The target is a nonstructural protein from Microviridae.

Target sequence: MNHVMITILDRAAGAYSRPSFYAATGQAIRQFQDEINRADKDNVLFAHPDDFDLYELGSFDDNTGAFKLLDKPRQIAIGKQLKTGAQQ

Starting nanobody, numbered sequentially along its chain: QVQLQESGGGSVQAGGSLKLSCAASGRTSGFVYMGWFRQAPGQDREFVATISWAGSTDYADSVKGRFTISRDNAKNTGYLQMNSLKPEDTAVYYCAAEPFDSRTADGEDWYWGQGTQVTVSS

Modelled complex:
Amino acid sequence: MNHVMITILDRAAGAYSRPSFYAATGQAIRQFQDEINRADKDNVLFAHPDDFDLYELGSFDDNTGAFKLLDKPRQIAIGKQLKTGAQQ
Amino acid sequence: QVQLQESGGGSVQAGGSLKLSCAASGRTSGFVYMGWFRQAPGQDREFVATISWAGSTDYADSVKGRFTISRDNAKNTGYLQMNSLKPEDTAVYYCAAEPFDSRTADGEDWYWGQGTQVTVSS
Repeated sequence: MNHVMITILDRAAGAYSRPSFYAATGQAIRQFQDEINRADKDNVLFAHPDDFDLYELGSFDDNTGAFKLLDKPRQIAIGKQLKTGAQQ
Repeated sequence: QVQLQESGGGSVQAGGSLKLSCAASGRTSGFVYMGWFRQAPGQDREFVATISWAGSTDYADSVKGRFTISRDNAKNTGYLQMNSLKPEDTAVYYCAAEPFDSRTADGEDWYWGQGTQVTVSS
């Protein structure tokens, strides 16, 4: 089974997060959207959604133990576009 | 179930342009990816272009600079602008899409359209 490798780019820091693995890309986007909209002052994704974007890095096949990386990170969601319009 | 329907195919002389559309019908929350594939007679189906929900695009080398994929997320519709068409572009063009509610990353769960014929004469 392939697992999608997903990371978050913090454009203000210029850095990608430690990767996370998901069964499907849509699950990662849903979780990212939920975090963008989780009201908590300690949640930097909620506080600064314009700074964060979601990227796919590749996949991991748990049958073979093999990674397959994309040529470059692929943007799959933009934090700015996922805010539901709730204001602080 | 989701249904994908291609339109905009037809015949054109070499150097001409066509724009394909792919409209989704049925209940869906949208697509993580939309893409175009093509199949010429006696050939395997080949990748043409894909676009992520965020708008990130990838193209086959044979079409880079000539084809542009786009999408309208509000309408669940994808587009392929094909410029500078060559006889080698003659094929049936298929729209495909990966839904947000997919449970696996194996690629076997993409939806596929029935195809639209593109014919480029010299």

All structures and binding effects described here are inferred by computation rather than observed in experiments.

The first mutant is V32H+T104M+A105K. Binder V32 rests against target T25 and I29, T104 grazes target A23 and A24, and A105 touches target N2 while pairing backbones with target A23. According to the structural model, the mutations greatly decrease binding. No reliable pose emerges, possibly because larger side chains crowd these close contacts. The starting design remains the incumbent.

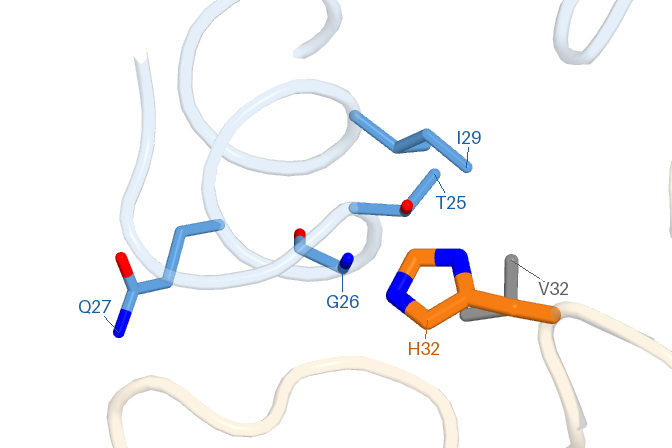
V32H overlaid on the earlier pose near target T25 and I29, with the old side chain gray, the new one orange and target residues blue. In every panel, a dashed line is a polar contact in that particular model; the discussion ignores those that don't recur across predictions.

In S52I+D58S+S102Y, the original S52 hydrogen-bonds to the backbone of target Q75, D58 forms a salt bridge with target R74, and S102 skims target A24 and Q27. With these mutations installed, the binder is predicted to be far inferior. Its placement is uncertain, but removing polar anchors is a plausible cause.

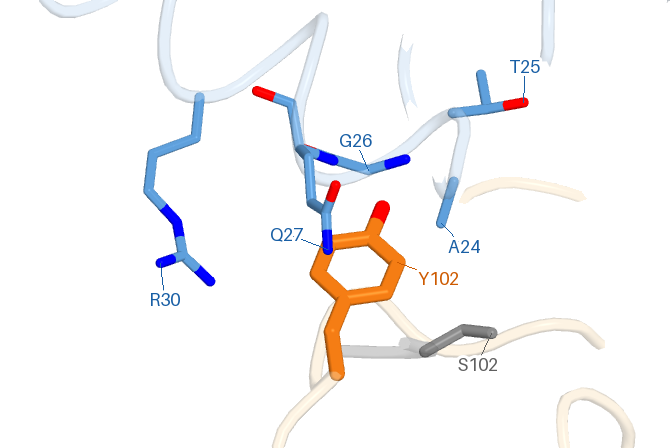
S102Y overlaid on the earlier pose near target A24, Q27 and R30.

V32F+A54S+F100Y changes V32 and F100, which both meet target I29, and A54, which lies along target strand Q75 to I78. Following these mutations, the modelled complex is much less stable, with no dependable pose. Bulk at 32 or polarity at 54 may fit poorly, though the effects cannot be separated.

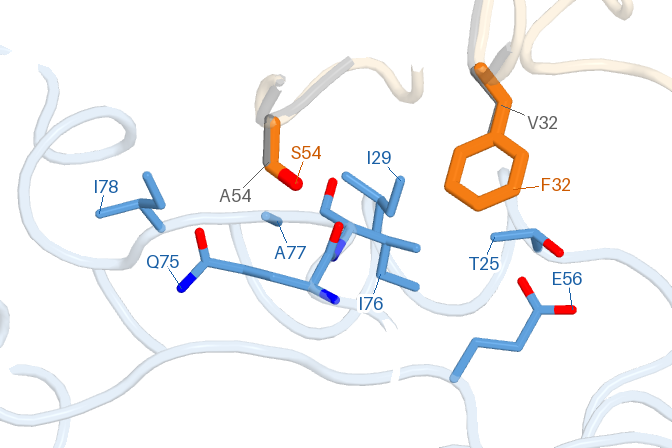
A54S and V32F overlaid on the earlier pose near target T25, I29 and Q75 to I78.

T50D+A54V+T57W alters the strand-facing A54 along with T50 and T57, which have no consistent target contact. This variant is a better predicted binder and becomes the incumbent. D50 takes over from binder D58 as the salt-bridge partner of target R74, V54 covers the same strand, and W57 only brushes R74. Binder W53 and S56 gain hydrogen bonds to the target backbone at I76 and Q75, respectively. Together, the mutations probably seat CDR2, the second binding loop, more snugly.

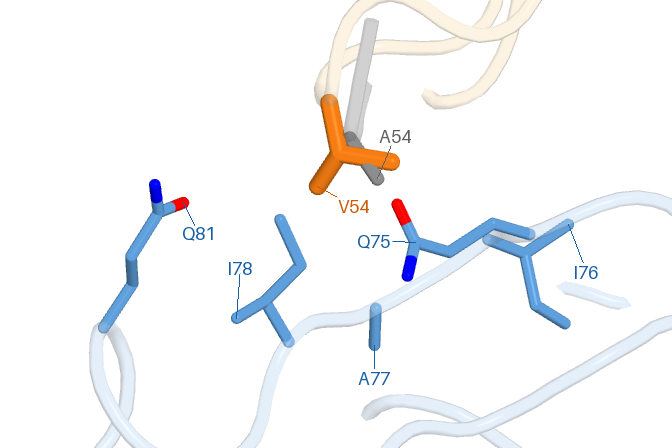
A54V beside target Q75 to I78 and Q81.

F100Y adds a hydroxyl to a binder ring that leans on target I29. It is worth a look because this small addition impairs predicted binding. Y100 keeps the I29 contact and gains a backbone hydrogen bond to target R30, while binder Y33 loses its packing against target T25. That loss may outweigh the new bond.

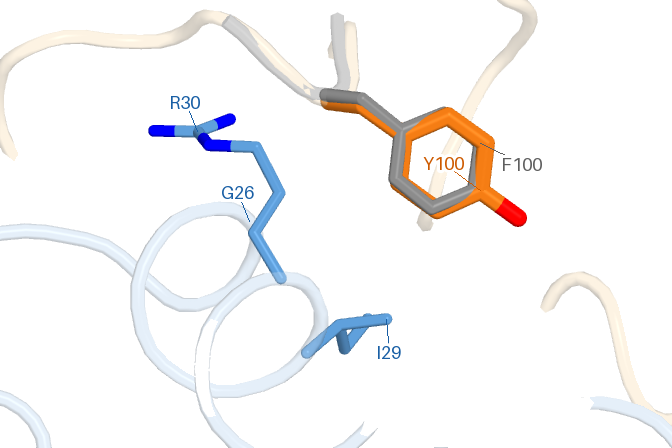
F100Y beside target G26, I29 and R30.

V54L+F100E+S102Y replaces V54 on the target strand, F100 against target I29, and the lightly engaged S102. By the model's reckoning, this mutant binds far more weakly than the incumbent, and it cannot be placed with confidence. Glutamate is probably a poor partner for nonpolar I29, and leucine's shape may not suit the strand.

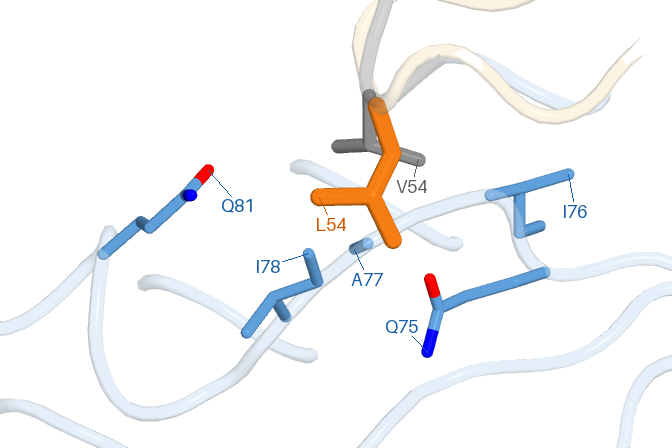
V54L overlaid on the earlier pose near target Q75 to I78.

In I51E+W53M+S56Q, the original I51 hardly reaches target R74, but W53 contacts target I29, I76, A77 and L82, and both W53 and S56 hydrogen-bond to the strand. The structural model indicates a large drop in binding and offers no trustworthy pose. One likely factor is that methionine lacks both the broad ring of tryptophan and its hydrogen-bond donor.

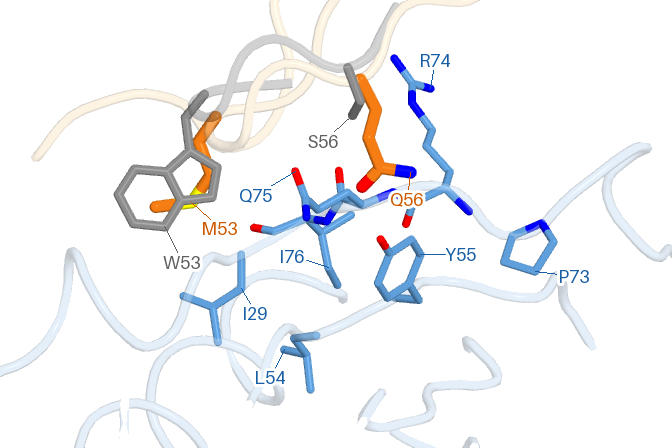
W53M and S56Q overlaid on the earlier pose near target I29 and R74 to I76.

S52T adds a methyl group to a binder serine that hydrogen-bonds to the backbone of target Q75. With it installed, the binder is expected to be superior, and it becomes the incumbent. T52 keeps the bond and adds packing against target R74. Binder S56 also settles against R74 and D106 against target M1, although binder D61 nears the like-charged target D71. Threonine seems to add useful surface while retaining the hydroxyl.

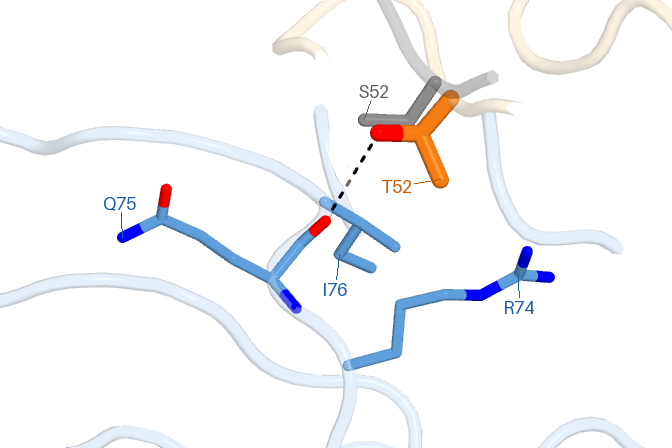
S52T beside target R74, Q75 and I76.

D106S shortens a binder residue that lies against target M1 and hydrogen-bonds to the backbone and side chain of target N2. Following this mutation, the computed complex is less stable. S106 only grazes N2, suggesting that serine cannot match the reach of aspartate's carboxylate.

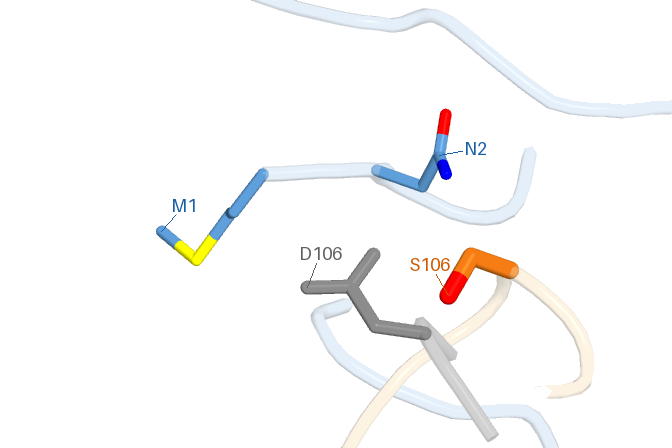
D106S beside target M1 and N2.

D50N+D58F+E98D changes three acidic binder residues: D50 pairs with target R74, D58 skims target L70 and R74, and E98 skims target A24 and T25. The variant is a far worse predicted binder than the incumbent. Its contacts are uncertain, but neutral asparagine cannot preserve the salt bridge, making D50N a reasonable suspect.

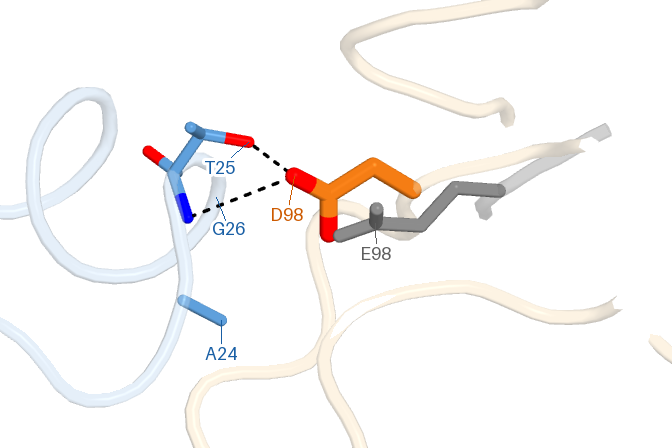
E98D beside target A24, T25 and G26.

I51V trims a binder side chain with only a glancing contact to target R74. It is instructive because predicted binding hardly moves. V51 is just as marginally engaged, so the missing carbon probably does little at the interface. The incumbent keeps I51.

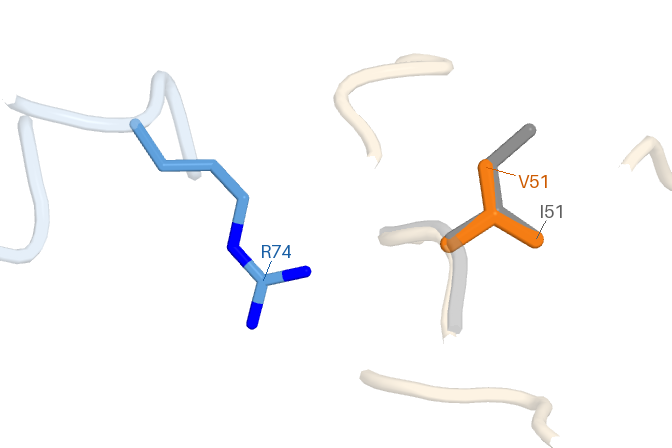
I51V beside target R74.

Y33F+I51S+D58Q alters Y33, which hydrogen-bonds to target T25 and E56 and rests on target R74, plus the peripheral binder residues I51 and D58. The model rates this mutant a much weaker binder. Without a credible pose, contacts cannot explain why, though a small polar residue at 51 might undermine the nanobody's own packing.

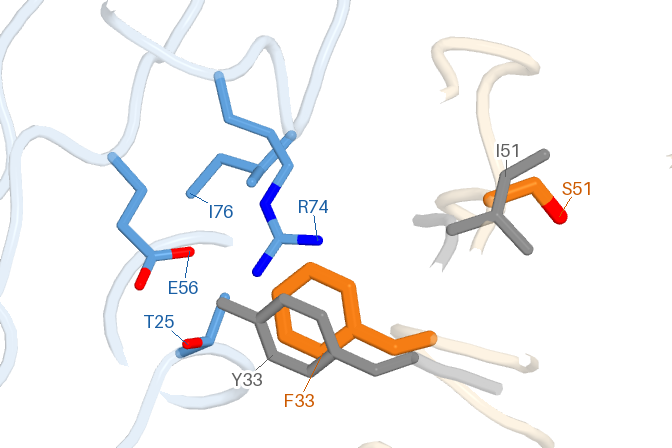
Y33F and I51S beside target T25, E56, R74 and I76.

In S56A+D58Y+E98D, the original S56 touches target R74 and Q75 and hydrogen-bonds to the Q75 backbone, while binder D58 and E98 make faint contacts. According to the model, binding decreases. Y58 now lies against target L70 and R74, but A56 loses the hydrogen bond and D98 has no lasting contact. The added packing apparently fails to compensate.

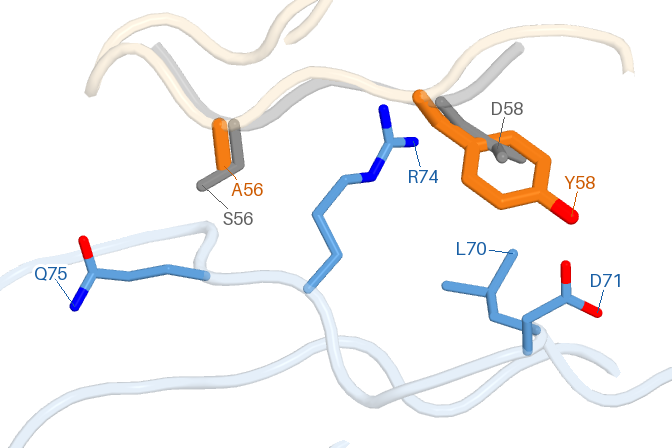
S56A and D58Y beside target L70, D71, R74 and Q75.

Y33L+V54I+S56T replaces Y33, bonded to target T25 and E56, and the binder's strand-facing V54 and S56. With these installed, the binder is predicted to be superior, and all three are carried forward. I54 spans target Q75 to I78, including A77, and T56 keeps the bond to the Q75 backbone. L33 makes only light contact, binder T52 loses its hydrogen bond, and F100 eases off target I29. A fuller fit along the strand may outweigh these losses, and the Y33 bonds appear dispensable here.

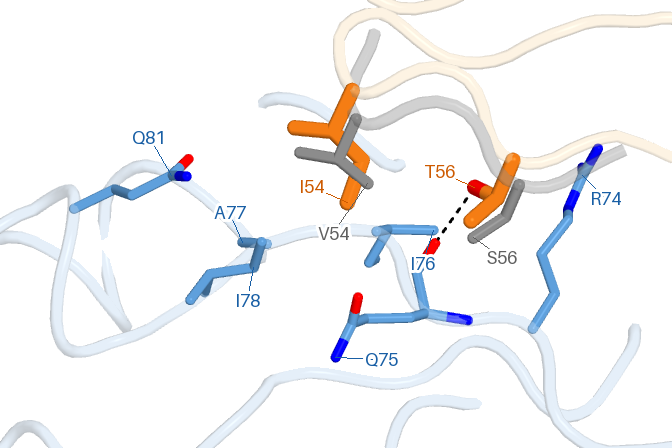
V54I and S56T beside target R74 to I78 and Q81.

W53Y+D58N+E98Q changes W53, which meets target I29 and hydrogen-bonds to the backbone of target I76, plus the binder's loosely engaged D58 and E98. Following these mutations, the modelled complex is far less stable. The binder shifts: Y53 bonds to the backbone of target I78, Q98 bonds to that of target G26, and N58 meets target R74 while T52 leaves it. These new contacts may come at the cost of a better alignment.

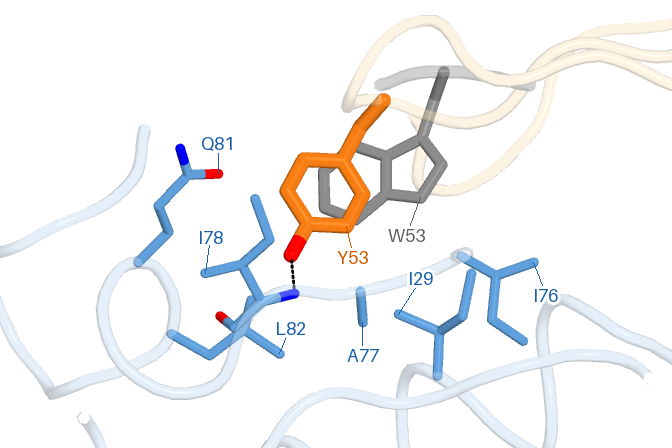
W53Y beside target I29, I76 to I78 and L82.

W57T removes a large binder ring that only brushes target R74. The variant is a worse predicted binder than the incumbent. T57 brushes R74 too, so the contacts do not explain the difference. Tryptophan may help shape the loop.

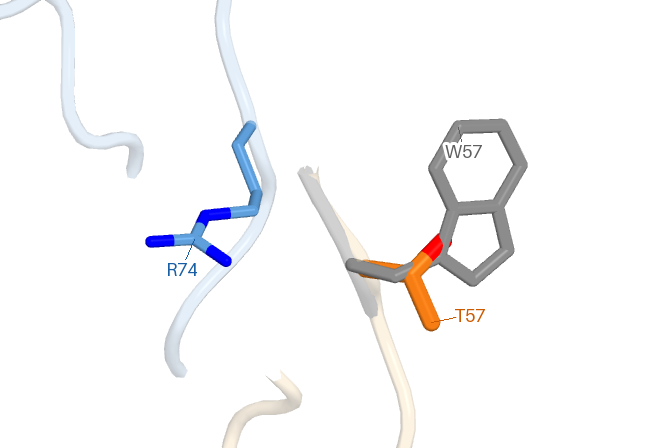
W57T beside target R74.

D50R+I54V+F100L alters D50, paired with target R74, I54 on the target strand, and F100, lightly touching target G26, Q27 and I29. It merits attention because it severely impairs predicted binding. No clear pose results, and repulsion between the new arginine and target R74 is a likely contributor.

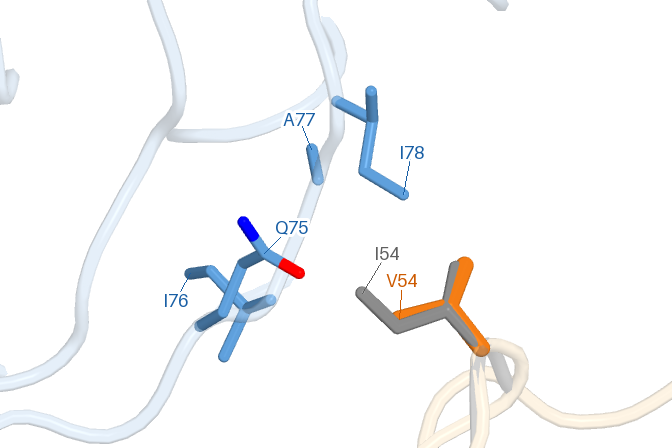
I54V overlaid on the earlier pose near target Q75 to I78.

W53Y+T56Q+E98H replaces W53 and T56, which hydrogen-bond to the target strand's backbone, and E98, which skims target A24 and T25. By the model's reckoning, this mutant binds far more weakly and has no well-defined pose. Disrupted strand contacts would fit the earlier mutants containing Y53 or Q56.

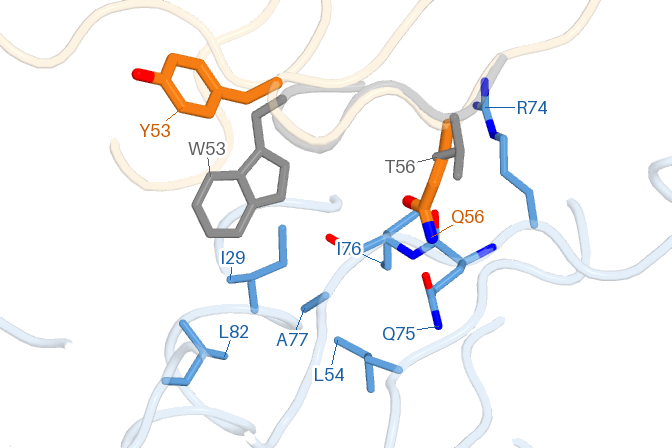
W53Y and T56Q overlaid on the earlier pose near target I29, R74 to A77 and L82.

The best design carries Y33L+T50D+S52T+A54I+S56T+T57W. It is predicted to bind far better than the start, with moderate confidence in its interface.

Final sequence: QVQLQESGGGSVQAGGSLKLSCAASGRTSGFVLMGWFRQAPGQDREFVADITWIGTWDYADSVKGRFTISRDNAKNTGYLQMNSLKPEDTAVYYCAAEPFDSRTADGEDWYWGQGTQVTVSS

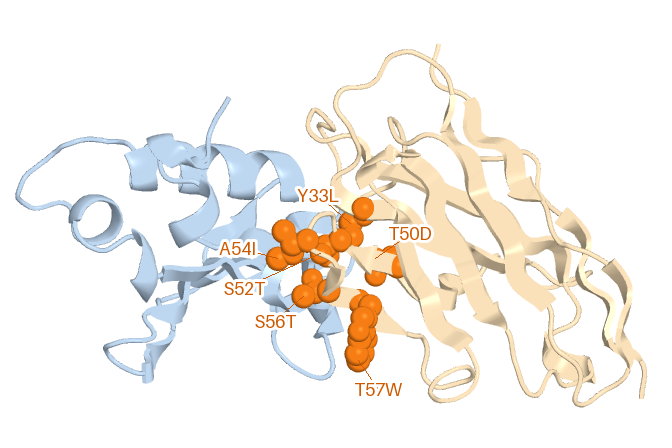
The final complex, with the target pale blue, the binder pale orange and the mutated side chains as orange spheres.

The predictions favor a binder whose CDR2 fits closely along target strand R74 to I78. That means an aspartate at 50 to pair with R74, threonine at 52 to lie against it, tryptophan at 53 to link target I29 with the I76 backbone, a beta-branched hydrophobic residue at 54, and a small hydroxyl-bearing residue at 56. Outside this loop, binder A105 and D106 hold the target's N-terminus, V32 meets target T25, and framework K64 pairs with target D71.

Single mutations support T52, W57 and D106, as well as phenylalanine over tyrosine at 100. The other preferences are less certain because they rest on combined mutations or modelled contacts. The predictions argue against neutralizing or reversing the charge at binder position 50, replacing W53, placing glutamine at 56, shortening D106, or trading the fit along the strand for extra peripheral contacts.